# A nanobody against colanic acid biosynthesis acetyltransferase WcaF

Target, WcaF: MLRLFGAKMGPNCHFYPRSKVWAPWNLICADQVTAGDGVEIYNPAPVTLGSHAILSQEAYLCGATHNYDDPAFPLIAYAMNIGAYAWVCARASVAPGANMAEGSVLGLGSVATRSLEAWTVYAGVPAVKVKERRQFPVSSSNPA

Starting nanobody, numbered sequentially along the chain: EVQLVESGGGLVQAGGSLRLSCVASGIGANTNYMAWYRQPPGNERDWVATIVYEYTAYADSVKGRFTVSRDNAKNTLYLQMNSLEPEDTATYYCWDINKAIWGQGTLVTVSS

Modelled complex:
Amino acid sequence: MLRLFGAKMGPNCHFYPRSKVWAPWNLICADQVTAGDGVEIYNPAPVTLGSHAILSQEAYLCGATHNYDDPAFPLIAYAMNIGAYAWVCARASVAPGANMAEGSVLGLGSVATRSLEAWTVYAGVPAVKVKERRQFPVSSSNPA
Amino acid sequence: EVQLVESGGGLVQAGGSLRLSCVASGIGANTNYMAWYRQPPGNERDWVATIVYEYTAYADSVKGRFTVSRDNAKNTLYLQMNSLEPEDTATYYCWDINKAIWGQGTLVTVSS
Repeated sequence: MLRLFGAKMGPNCHFYPRSKVWAPWNLICADQVTAGDGVEIYNPAPVTLGSHAILSQEAYLCGATHNYDDPAFPLIAYAMNIGAYAWVCARASVAPGANMAEGSVLGLGSVATRSLEAWTVYAGVPAVKVKERRQFPVSSSNPA
Repeated sequence: EVQLVESGGGLVQAGGSLRLSCVASGIGANTNYMAWYRQPPGNERDWVATIVYEYTAYADSVKGRFTVSRDNAKNTLYLQMNSLEPEDTATYYCWDINKAIWGQGTLVTVSS
């Protein structure tokens, strides 16, 4: 379904039925991406999900805001990049302008307002670094 | 450990073309998950283009004018910029999505 509406998706991606992608033509998924039930991707600008990235249930990727310092309240869209092996835990949110590097983790119910470093676990509202994640060898295999 | 070095910027007249390069070096360097951003004078960095494996995406302001590509043998990312406009004036950065690493930037100035 998402590919029919212009999403660029590699093999073995699993988007659960209640997940929502606002603009499928702005979605790039490498391979083996999972988006759990109730995930919402608000992507007026492109969203990229790296290989083995996981968006757990009800996670929210927010790709735009408005400039509330301008009386016209114009939309400001930000591209968002979720790196390989990154994990947005259940009910966590990524704010406009934030990116997640390879292997980063945003903990349950947390809100990332700034970009997350590779192989690092963040939690809270706003999310702050809580510990390093064990970096495991990443595959260099091509998508099939 | 991984370093990104951009090059190819310069002064060009409106309507002209430039090709930017970004060389990735160091242990573990690759160009599989890359993006170009630009920072106009006095403004925040804006996304320009993304390349993930063979998939590409472009900002609306550059679609049809800019093309991102790479040469895996050289660990080099390219941005071909055609039909340049004064609004394209910015420092251009390559960015490794997975490593969260920026290059130092290369300045592009488009004169009218």

All structures here are predicted, and every binding outcome is computed from their interfaces rather than measured.

## 1. A57→M

The binder's A57, in CDR2, rests against the target's P46. With A57→M, predicted association seems to improve, and the change is kept. Methionine retains P46 and reaches the target's N26 and I28, although binder V52 loses target T48. The longer, flexible side chain probably covers surface that alanine cannot reach.

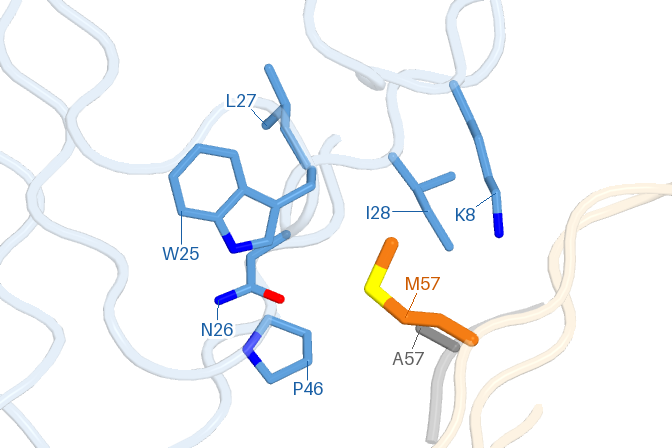
A57→M near target N26, I28 and P46, with the old side chain gray, the new one orange and target residues blue. Dashes in these pictures mark polar contacts in a single prediction; the text counts only contacts that most of the models share.

## 2. Y55→H

Also in CDR2, Y55 lies against target K8, M9, G10 and I28, hydrogen-bonding to the M9 and G10 backbone. The Y55→H mutant shows sharply reduced predicted binding. It has no reliable placement on the target; histidine may be too polar to cover this partly hydrophobic patch.

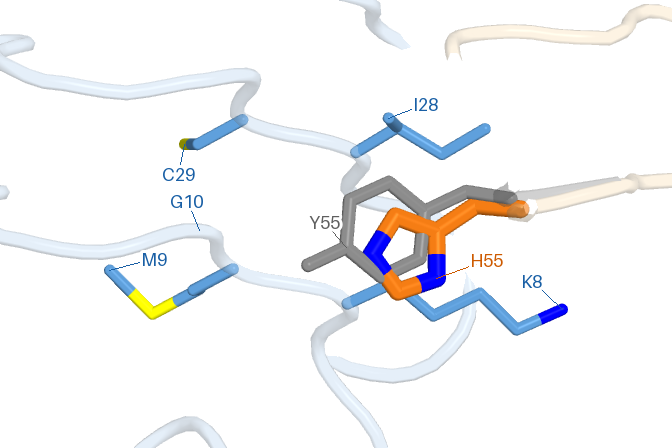
Y55→H laid onto the earlier pose, beside target K8, M9, G10 and I28.

## 3. M57→K

The binder's M57 touches target N26, I28 and P46. The predicted outcome for M57→K, against the best design so far, is a large loss. No convincing complex forms. Lysine has similar reach, but its charge may be costly beside the target's I28 and K8.

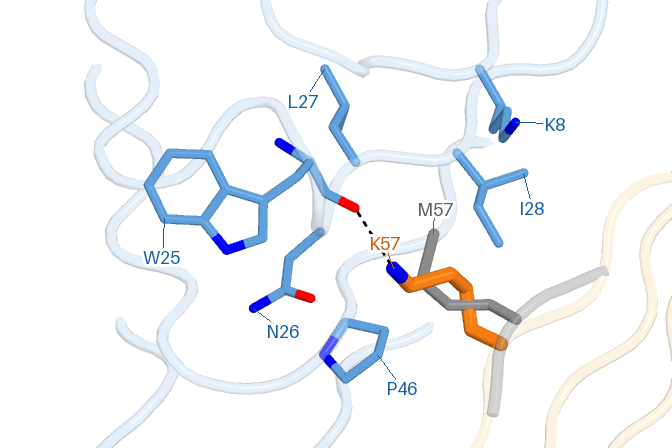
M57→K with target K8, N26, I28 and P46.

## 4. Y33→H + Y53→D + Y55→I

In CDR1, Y33 contacts target A30 and G50 and hydrogen-bonds to the S51 backbone. Y53, in CDR2, meets target A30 and N142, while Y55 covers K8 through G10 and I28. With all three replaced, modelled association deteriorates badly. The pose becomes uncertain, perhaps because so much aromatic surface goes at once, but no single change can be blamed.

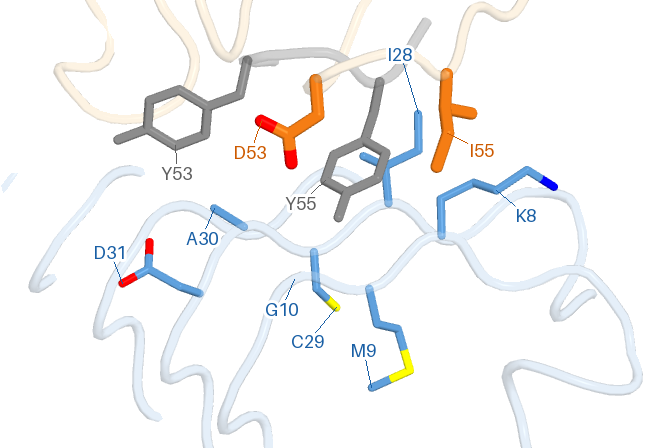
Y55→I and Y53→D near target K8, I28, A30 and D31.

## 5. Y33→T

Here only Y33 changes, the tyrosine against target A30, G50 and S51. The mutant shows reduced predicted binding. Threonine makes no lasting contact, probably being too short, and nothing else in this design compensates.

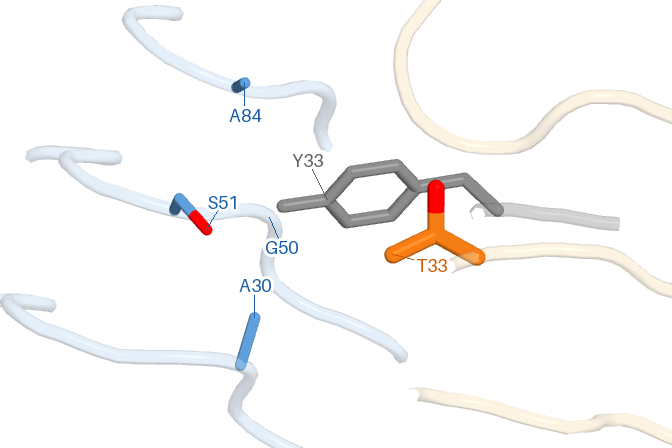
Y33→T with target A30, G50 and S51.

## 6. I97→Y

I97, in CDR3, sits against the target's N81. The computed outcome for I97→Y is a heavy loss. The binder finds no dependable pose, suggesting that a large ring fits poorly here.

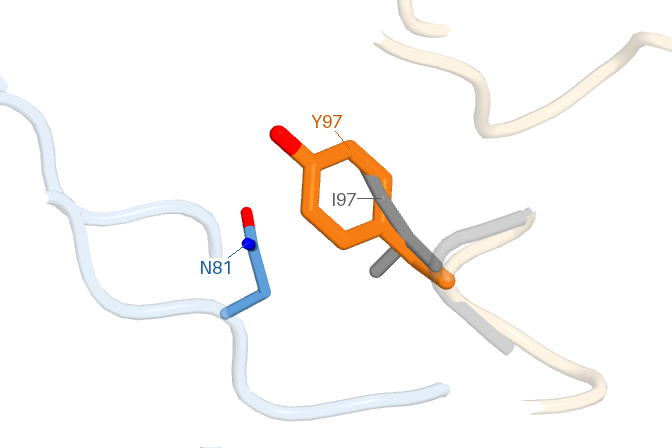
I97→Y laid onto the earlier pose, beside target N81.

## 7. Y33→H

Histidine replaces the Y33 ring that meets target A30, G50 and S51. With this change, predicted association seems to weaken. H33 only grazes A30 and S51. Binder N98 gains contact with target A84, but Y55 loses target G10 and T56 loses its backbone bond to target K8. The smaller ring appears to loosen CDR2 as well.

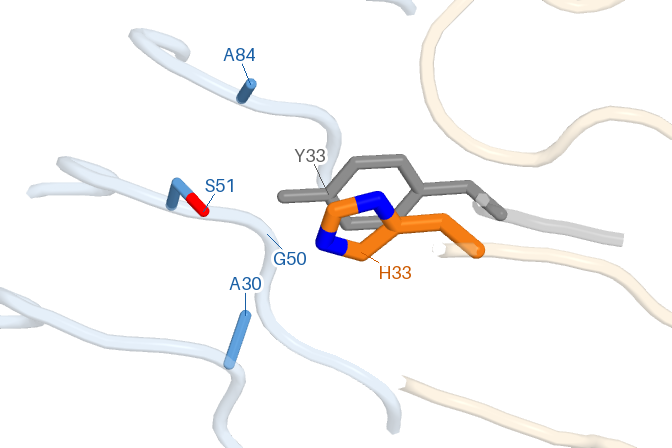
Y33→H with target A30, G50 and S51.

## 8. Y33→F

This change removes just the hydroxyl from Y33, the residue bonded to the target's S51 backbone. The mutant shows lower predicted binding. Phenylalanine keeps target A30 and G50 but loses that bond, while binder Y53 picks up a bond to S51 and N98 touches target A84. In this setting the hydroxyl seems to matter.

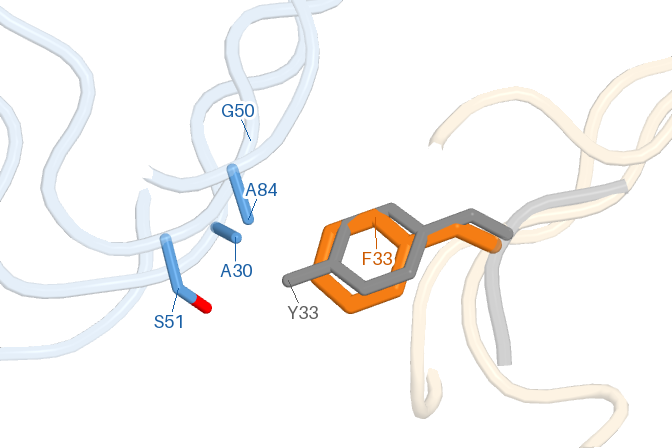
Y33→F with target A30, G50 and S51.

## 9. Y33→P + Y55→L + M57→K

These positions cover three target patches: Y33 at A30, G50 and S51, Y55 at K8 through G10 and I28, and M57 at N26, I28 and P46. The predicted result is a loss against the best design so far.

P33 merely brushes target T48. L55 keeps K8, M9 and I28 without tyrosine's hydrogen bonds, and K57 contacts K8 and I28 while bonding to the target's G6 and W25 backbone. Binder Y53 also bonds to target D31, and I97 reaches target T48. Lysine can evidently find partners in this combination, though the separate effects are unresolved.

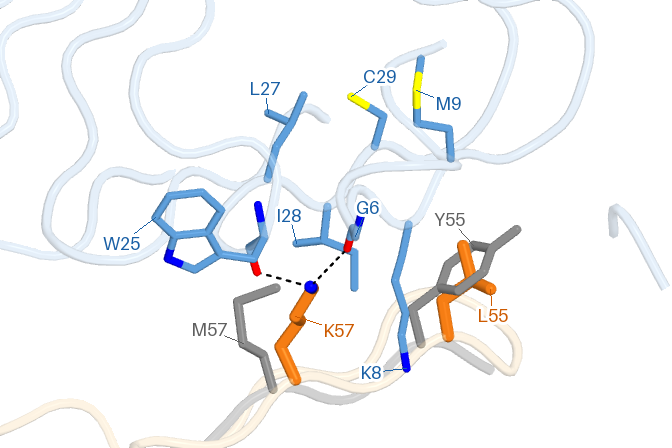
M57→K and Y55→L near target G6, K8, M9, W25 and I28.

## 10. I97→H

Histidine replaces the CDR3 isoleucine touching target N81. With I97→H, predicted association falls steeply. As with tyrosine, no trustworthy pose emerges, so the site may prefer a compact aliphatic side chain.

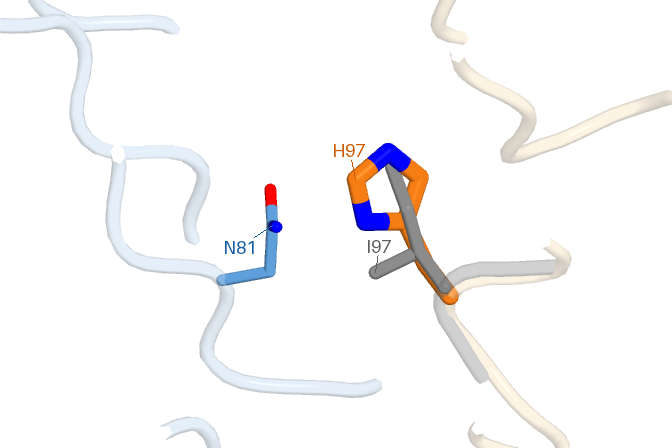
I97→H laid onto the earlier pose, beside target N81.

## 11. Y53→F

The binder's Y53 lies against target A30 and N142. The Y53→F mutant shows improved predicted binding and becomes the best design so far. Phenylalanine touches the same two residues, so the hydroxyl looks dispensable, but the contacts do not explain the gain.

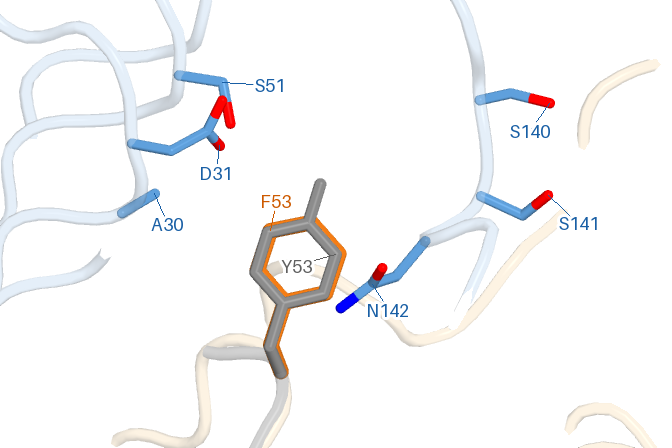
Y53→F with target A30, S51 and N142.

## 12. T50→P + Y55→V + N98→S

T50, in CDR2, skims target I28 and T48, and Y55 meets K8 through G10 and I28. N98, in CDR3, hydrogen-bonds to the backbone of target A84 and pairs backbone to backbone with E102. The computed outcome is a large loss, with no reliable complex. Proline could distort CDR2, and the shorter valine and serine could fall short of their partners; this mutant cannot separate those possibilities.

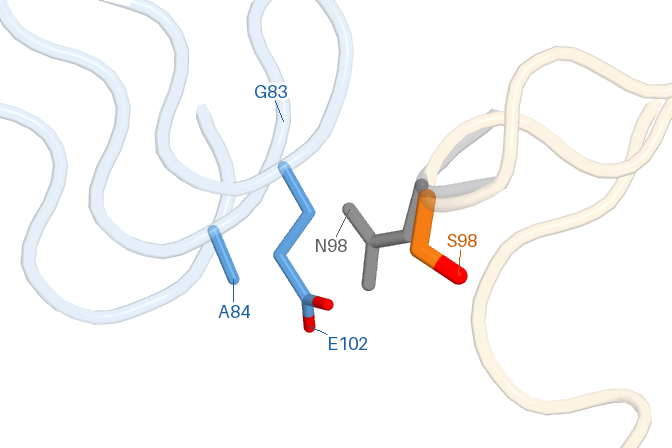
N98→S laid onto the earlier pose, near target G83, A84 and E102.

## 13. A29→S + F53→Y + I97→V

A29, in CDR1, has no persistent target contact; F53 touches target A30 and N142, and I97 touches N81. With these changes, predicted association seems to improve, and all three are carried forward.

S29 stays out of contact, while Y53 and V97 keep their predecessors' partners. The visible difference is at binder Y33, which gives up its bonds to target S51, lies against T48 and bonds to the T48 and I82 backbone. A small reseating may explain the gain, but no one change earns the credit.

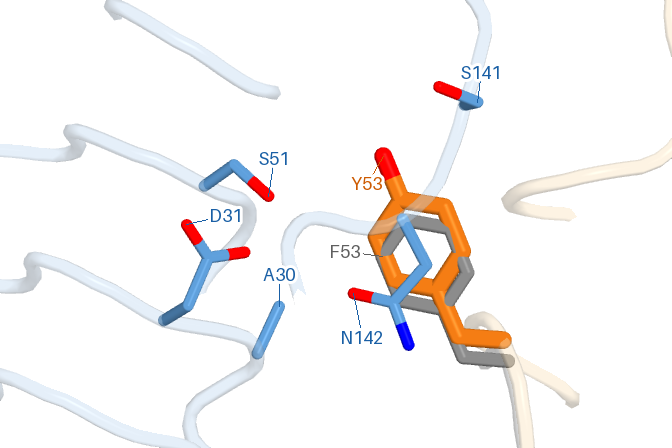
F53→Y with target A30, S51 and N142.

## 14. A100→Q

A100, in CDR3, makes only glancing contact with the target's A101. The A100→Q mutant shows much poorer predicted binding. Glutamine reaches target N81 and A101, but binder T50 loses its bond to N81, V52 loses target T48, and Y55 loses its bond to target G10. In this background, the extra bulk may pull CDR2 out of position.

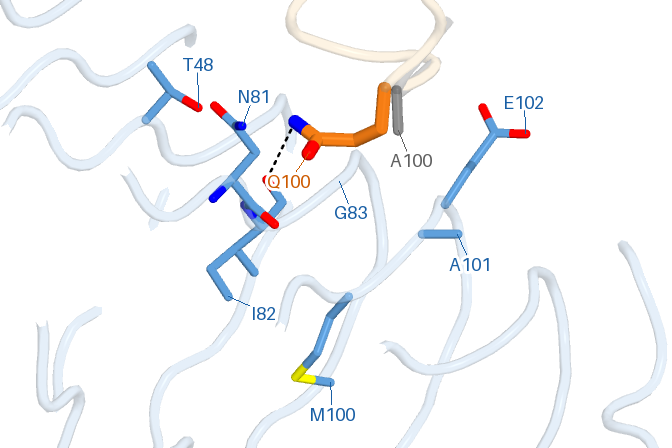
A100→Q near target N81, M100 and A101, with the old binder laid onto the new pose.

## 15. Y33→T + Y55→L + A100→Q

Y33 now contacts target T48, G50 and N81 through G83, with bonds to the T48 and I82 backbone. Y55 covers target K8, G10 and I28, and A100 grazes A101. The predicted outcome against the best design so far is a gain, and the three changes are kept.

T33 scarcely touches target T48, and L55 lies on K8, M9 and I28. Q100 now contacts target N99, M100 and A101, bonding to the M100 backbone. Binder T50 trades target T48 and N81 for I28, V52 gains I28 and A30, and framework W47 loses target A79. Y33→T and A100→Q each lowered predicted binding alone, so the effect depends on context. Perhaps shedding two bulky tyrosines lets the binder settle where glutamine fits.

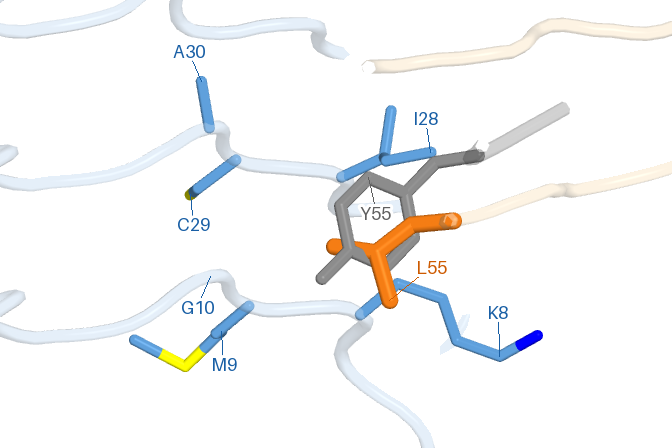
Y55→L with target K8, M9, G10 and I28.

## 16. V52→H + Y53→R + L55→A

In CDR2, V52 contacts target I28 and A30, Y53 contacts A30, N142 and P143, and L55 contacts K8, M9 and I28. With these changes, modelled association deteriorates severely, and the previous design stands. No credible pose remains. Adding polar bulk while trimming leucine probably spoils the hydrophobic fit, though the individual contributions are unknown.

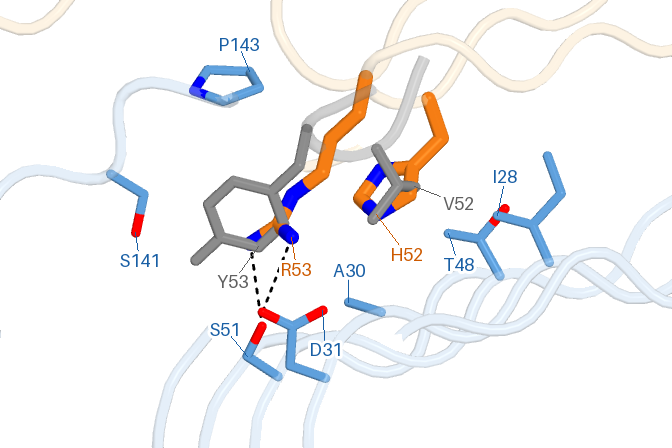
Y53→R and V52→H near target I28, A30, D31 and P143.

## The best design and what WcaF wants

Mutant 15 is the best overall: EVQLVESGGGLVQAGGSLRLSCVASGIGSNTNTMAWYRQPPGNERDWVATIVYELTMYADSVKGRFTVSRDNAKNTLYLQMNSLEPEDTATYYCWDVNKQIWGQGTLVTVSS

It carries A29→S + Y33→T + Y55→L + A57→M + I97→V + A100→Q. Its interface is confidently modelled, and its predicted binding is far better than the starting nanobody's.

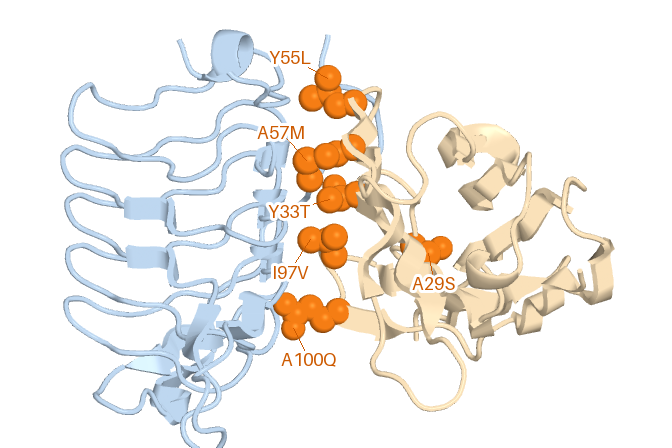
The final complex, with the target pale blue, the binder pale orange and side chains that differ from the start as orange spheres.

The predictions favor a largely nonpolar CDR2 around the target's I28, which binder T50, V52, L55 and M57 all touch. Position 57 suits a long, uncharged side chain, 55 takes tyrosine or, in the right company, leucine, and 53 takes an aromatic ring against target A30 and N142. Position 97 suits a compact, branched hydrophobic residue beside target N81.

Polar contacts surround this patch. Binder N98 bonds to the backbone of target A84 and E102, K99 forms a salt bridge with E102, and Q100 bonds to the M100 backbone. Binder T56, N32 and framework R70 bond to target K8, S140 and N142, respectively. None of these positions except 100 was changed alone, so their importance is inferred from the structure.

The predictions disfavor rings at 97, histidine at 55 and a lone switch to lysine at 57. Replacing Y33 or enlarging A100 is also unfavorable in isolation; T33 and Q100 are favored only together, alongside L55.